# A nanobody interface on small, acid-soluble spore protein H 1

An exposed methionine, set in a β-strand among small polar residues and other nonpolar side chains, marked the binding site on small, acid-soluble spore protein H 1 from Clostridium botulinum. The binder was a nanobody (VHH).

Target sequence: MDASRASQLINSKASYVYCKGKPVIIKSVDESSKMATVQSVDNGATMIAPLNDIRESGVINNQNS

Starting nanobody sequence: EVQLVESGGGLVQPGGSLTLSCAASGFTVSTSFMAWYRQAPGKKRELVAYISSSGGTNYMDSVKGRFTISRDNAKNSVYLQMNSLRAEDTAVYYCAKFDIVLIDGVPKPKTYWGQGTLVTVSS

A model of the two together, with the target as the first chain:
């Protein structure tokens, strides 16, 4: 995922993104290192993820936050 | 204090091999997100390879199959094995560590960089 798109999706609950097949919420993006902080939907843990490991799948329109 | 010291750079012919080392202190490598970056003259620094806190690895496309990132938890060190070196691999190579810091309640990456080690691939 490129840094511009990842920044648009920070804290988004309208669509989930996935890191290595697991749903995450993007919390911040560092463009210079191409890294993000993400929060696991499954357990709430915050972790570092390279932008290249983060993918969009299944955009959910009209979902509540 | 977090410190990263790279070593193992040098002059090598095309097709040759080098092993870079990153000796870490002030934190435990085995549970850290560690990466190698490189910066060629006149170019932006680029992510070459990483090993996640859980041990998963990944590589940029141009080095995949030629480079291997690894760690030695007993020596608290990260390595980059570079095989089949090409002229385009010439760069200063940097070891990096990533932490998460809270800034106004927002988790953000904090990056620690080593000093770099020069790799020159030339006939």
């Amino acid at each position: 995922m490129d840094a511009s798109r990842a920044s648009q999706l920070i804290n988004s609950k309208a669509s989930y993104v996935y890191c290595k097949g697991k749903p995450v919420i993007i919390k911040s993006v560092d463009e210079s290192s191409k890294m993000a902080t993400v929060q696991s939907v499954d357990n709430g843990a915050t972790m570092i993820a390279p932008l290249n490991d983060i993918r969009e799948s299944g955009v959910i329109n009209n979902q509540n936050s | 204090e977090v410190q990263l010291v790279e070593s193992g750079g040098g002059l090598v012919q095309p097709g040759g091999s080098l092993t870079l080392s990153c000796a870490a202190s002030g934190f435990t490598v085995s549970t850290s997100f560690m990466a190698w970056y490189r910066q060629a003259p006149g170019k932006k620094r680029e992510l070459v390879a990483y090993i996640s806190s859980s041990g998963g690895t990944n590589y940029m496309d141009s080095v995949k199959g030629r480079f291997t990132i690894s760690r030695d938890n007993a020596k608290n060190s990260v390595y980059l094995q570079m095989n089949s070196l090409r002229a385009e691999d010439t760069a200063v190579y940097y070891c990096a560590k990533f932490d998460i810091v809270l800034i106004d309640g927002v988790p953000k990456p904090k990056t620690y960089w080593g000093q770099g080690t020069l790799v020159t691939v030339s006939s």

All structures and outcomes here were computed rather than measured, and real binding may differ. Residues were numbered sequentially along each chain, not by an antibody scheme. Each candidate carried one substitution and was compared with the template, the best design up to that point.

In the starting model, nanobody Phe33, Leu47 and Phe98 gathered around target Met35, while CDR3 lay across the strands bearing target Ser28, Thr37 and Ile48.

## CDR3 and CDR2 across the site

The first candidate carried P107D in CDR3. The proline had rested against target Lys27, Thr37 and Thr46, with backbone hydrogen bonds to Ser28 and Thr37. Predicted affinity was lower, and the template was retained. Aspartate kept the backbone bonds and hydrogen-bonded to Thr46, but no longer packed against Lys27 or Thr37, and nanobody Phe98 lost contact with target Ser33. The new bond may not have repaid the cost of partly shielding a charge from water.

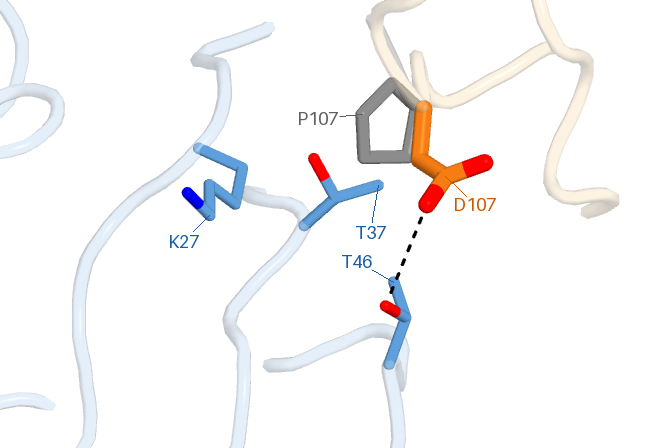
P107D with target Lys27, Thr37 and Thr46, showing the old side chain in gray, the new one in orange and target residues in blue. Each close-up shows one of several predicted models, with close polar atoms joined by dashes; the text goes by what most predictions agree on, which may be fewer bonds.

In CDR2, G56E replaced a glycine that had no consistent contact with the target. The substitution was predicted to be harmless but brought no gain, and it was not kept. Glutamate only grazed target Lys20, probably too loosely for the opposite charges to matter.

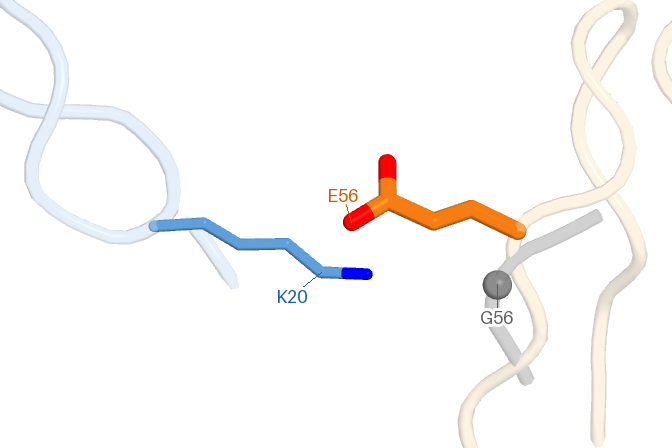
G56E with target Lys20.

F98H altered a CDR3 phenylalanine that lay against target Ser33, Met35 and Ile48. This candidate came out ahead in the prediction and became the template. Histidine held on to Met35 and Ile48 but left Ser33. Nanobody Pro109 gained contact with target Met35 and Ala36, while nanobody Leu47 lost its contact with Met35. The smaller ring may have let CDR3 settle more closely around the methionine.

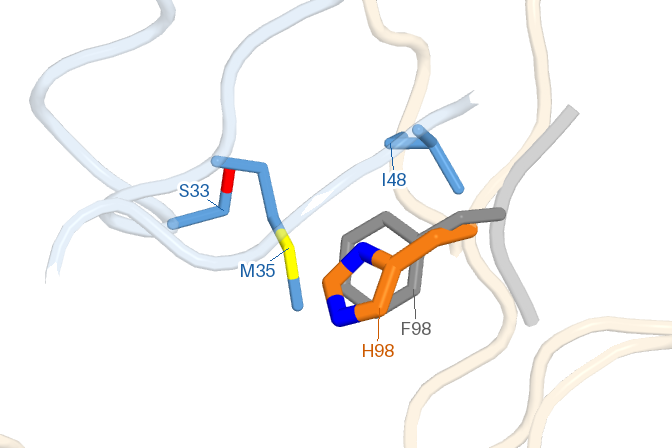
F98H with target Ser33, Met35 and Ile48.

N58D changed a CDR2 asparagine that lightly brushed target Lys20 and Asp53. It scored slightly above the template and was carried forward. Aspartate formed a salt bridge with Lys20, and nanobody Leu47 returned to target Met35. The new carboxylate also sat near that of target Asp53, and their repulsion may have limited the gain.

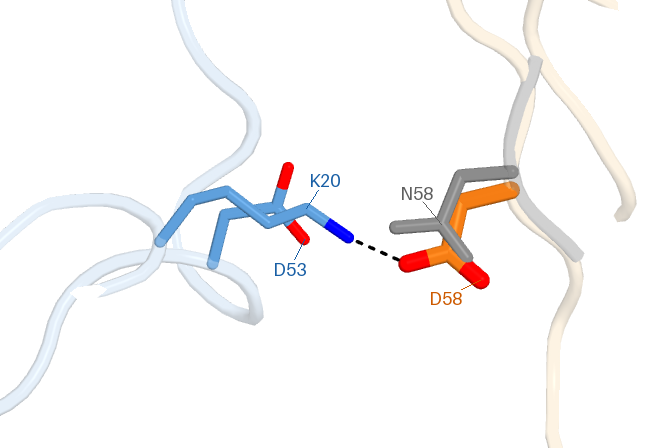
N58D with target Lys20 and Asp53.

## CDR3 along the target strands

Nanobody Lys108, which made only glancing contact with target Ser28 and Thr37, became aromatic in K108Y. Predicted affinity was essentially unchanged, so lysine stayed. Tyrosine leaned on Ser28, but nanobody framework residue Trp113 came away from target Ser33, and these changes may have offset each other.

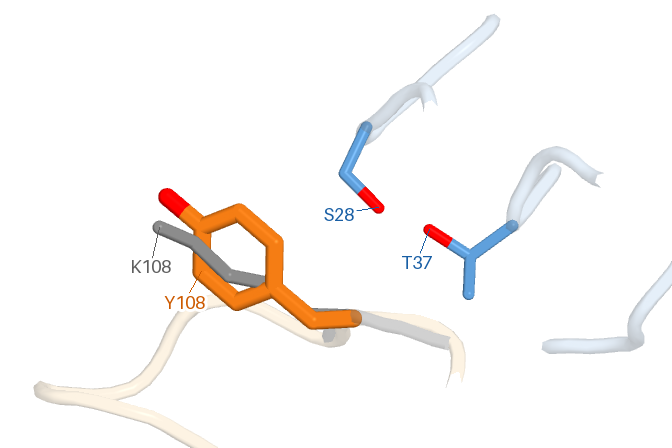
K108Y with target Ser28 and Thr37.

K108R exchanged the same lysine, at the fringe of target Ser28 and Thr37, for another long, positive side chain. The candidate scored level with the template and was set aside. Arginine skimmed the same residues, as might be expected of a conservative change at the rim of an interface.

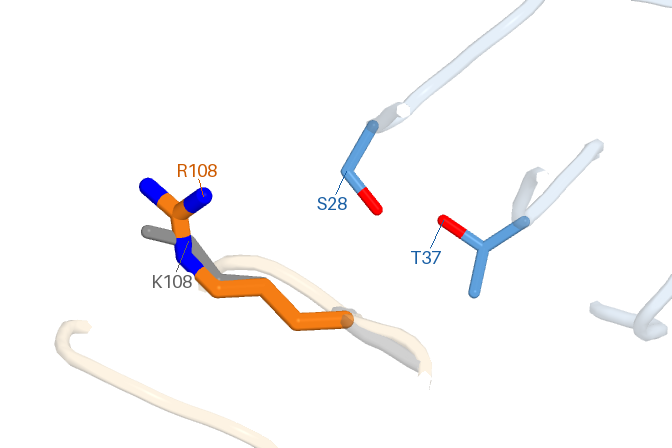
K108R with target Ser28 and Thr37.

P107F put an aromatic ring where proline met target Lys27, Thr37 and Thr46. It was predicted to be neutral and was not adopted. Phenylalanine retained only the packing against Thr46 and the backbone bond to Thr37. Nanobody Lys108 and Pro109 now pressed on target Ser28, whereas the framework contacts of Leu47 with target Met35 and of Trp113 with target Ser33 disappeared. Contact seemed to have been redistributed without net benefit.

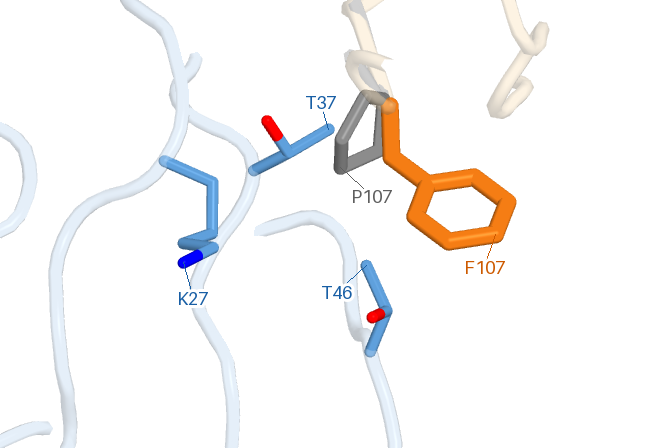
P107F with target Lys27, Thr37 and Thr46.

K108S shortened the lysine that bordered target Ser28 and Thr37. This candidate was expected to be a weaker binder and was dropped. Serine hydrogen-bonded to Ser28, but neighbouring Pro107 lost its backbone bond to that residue and its packing against target Lys27 and Thr37. Since lysine, arginine and tyrosine were interchangeable, a large side chain may have helped to position the loop, or the serine hydroxyl may have drawn it out of place.

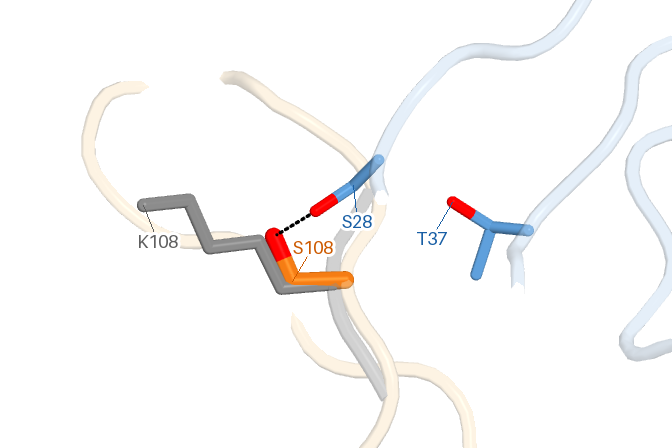
K108S with target Ser28 and Thr37.

P109V replaced a proline that touched target Asp30, Met35, Ala36, Thr37 and Ile48. Predicted affinity was higher, and valine entered the template. It contacted only Asp30, Met35 and Ala36, and nanobody Tyr50 stopped packing against target Asp53, so the contacts did not explain the gain. One possibility was that valine, which favors extended backbones, suited this stretch better than the constrained proline.

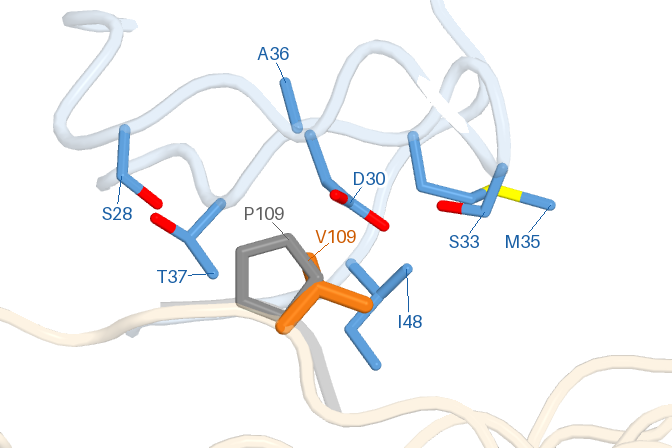
P109V with target Ser28, Asp30, Ser33, Met35, Ala36, Thr37 and Ile48.

P107N introduced an amide in place of the proline seated on target Lys27, Thr37 and Thr46. The candidate came out even in the prediction, and proline remained. Asparagine preserved the backbone bonds to target Ser28 and Thr37 and packed only against Thr46. Because both asparagine and phenylalanine were tolerated, the earlier penalty for aspartate probably arose from its charge more than from removal of the proline ring.

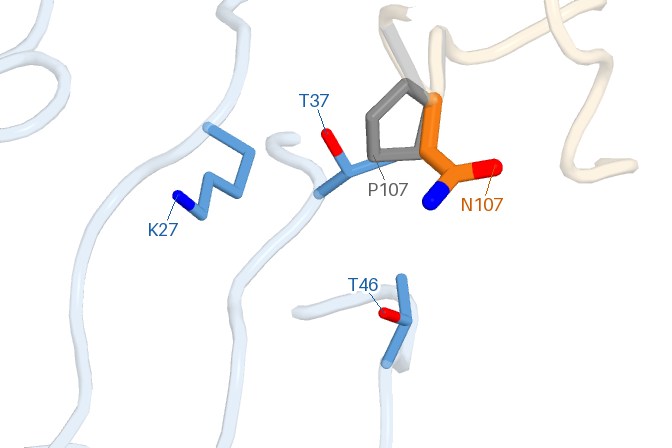
P107N with target Lys27, Thr37 and Thr46.

I100R placed a charged side chain where isoleucine covered target Thr37, Thr46, Met47 and Ile48. Predicted binding hardly changed, and the template stood. Arginine packed against Thr46 and Ile48 and hydrogen-bonded to the backbone and side chain of Thr46. Nanobody Val109 reached target Ile48, while Pro107 parted from target Thr46. The polar bonds appeared to compensate for the lost packing.

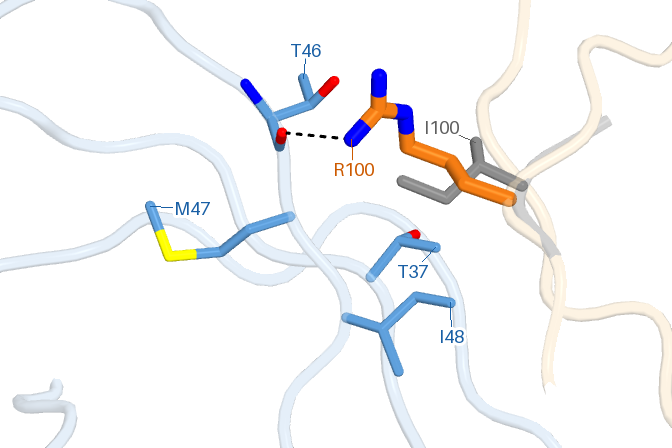
I100R with target Thr37, Thr46, Met47 and Ile48.

## The base of CDR3

T111Y enlarged a nanobody threonine that lay just within reach of target Asp30 and Ser33. The candidate scored far below the template and was discarded. The nanobody could no longer be placed reliably on the target, so no new contacts could be assigned. There may have been too little room for the ring.

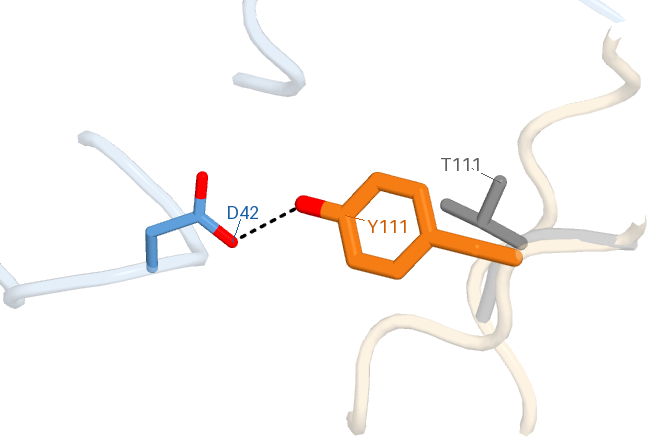
T111Y with target Asp42, the previous nanobody being superimposed on the new pose.

T111Q gave the same position, on the margin of target Asp30 and Ser33, a flexible polar side chain. It was predicted to be very harmful, and threonine was retained. Glutamine made only faint contact with target Asp30, Ser32 and Ser33. Nanobody Arg45 lost its backbone hydrogen bond to target Lys34, Leu47 left target Pro50, and Val109 left target Met35. Together, the substitutions at this position suggested that a compact, β-branched residue helped the surrounding interface to seat, despite touching little itself.

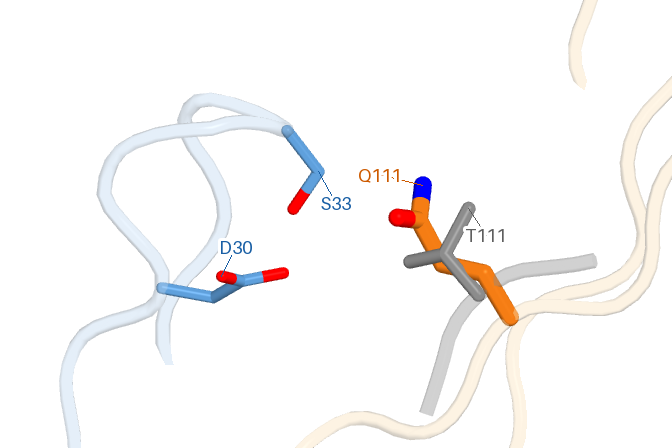
T111Q with target Asp30 and Ser33.

H98Y replaced the histidine, which in this template rested only on target Met35. The candidate came out far behind in the prediction and was not kept. Tyrosine still touched Met35, but nanobody Phe33 lost target Ile48, Leu47 lost target Pro50, and the backbone bond from Arg45 to target Lys34 broke. As histidine had also outscored phenylalanine, larger rings here probably hindered a close fit.

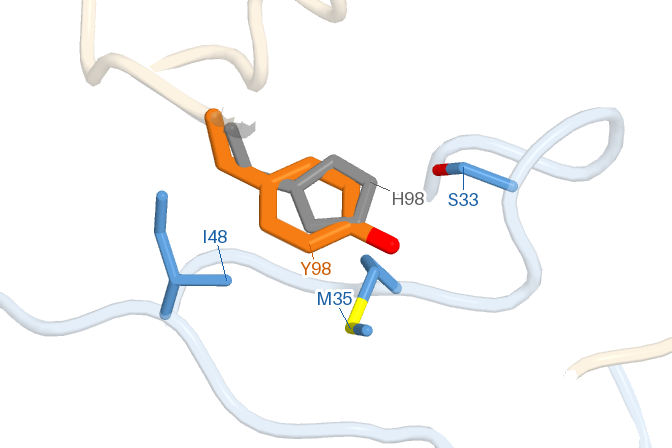
H98Y with target Ser33, Met35 and Ile48.

## The whole interface

The best design combined F98H, N58D and P109V. It was expected to be a much stronger binder than the starting nanobody, and its interface was modelled with confidence.

Final nanobody sequence: EVQLVESGGGLVQPGGSLTLSCAASGFTVSTSFMAWYRQAPGKKRELVAYISSSGGTDYMDSVKGRFTISRDNAKNSVYLQMNSLRAEDTAVYYCAKHDIVLIDGVPKVKTYWGQGTLVTVSS

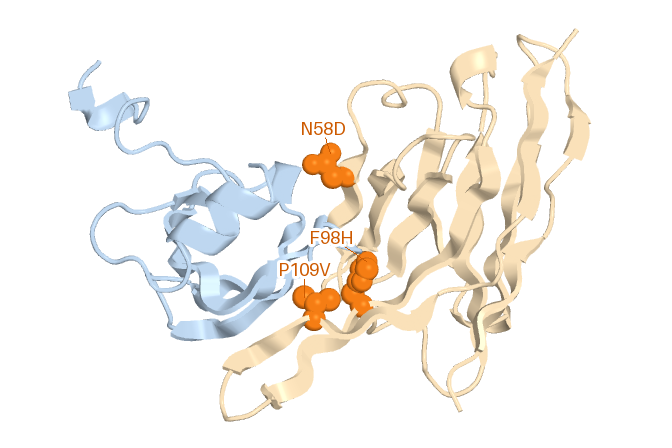
The final complex, with the target in pale blue, the nanobody in pale orange and the side chains that differ from the start as orange spheres.

The predictions favored a binder that enclosed target Met35 with nonpolar Phe33, Leu47 and Val109 and the compact ring of His98. In CDR2, Tyr50 hydrogen-bonded to target Lys20 and Asp53, and an aspartate at 58 added a little, apparently by pairing with Lys20. Framework residues Tyr37, Arg45 and Trp113 held target Ser33 and Lys34. Along the target strands, binder position 100 accepted isoleucine or arginine, 107 accepted uncharged residues that kept a backbone bond to target Thr37, and 108 accepted large side chains. The predictions disfavored aspartate at 107, serine at 108 and, most strongly, tyrosine at 98 or a bulkier replacement for Thr111.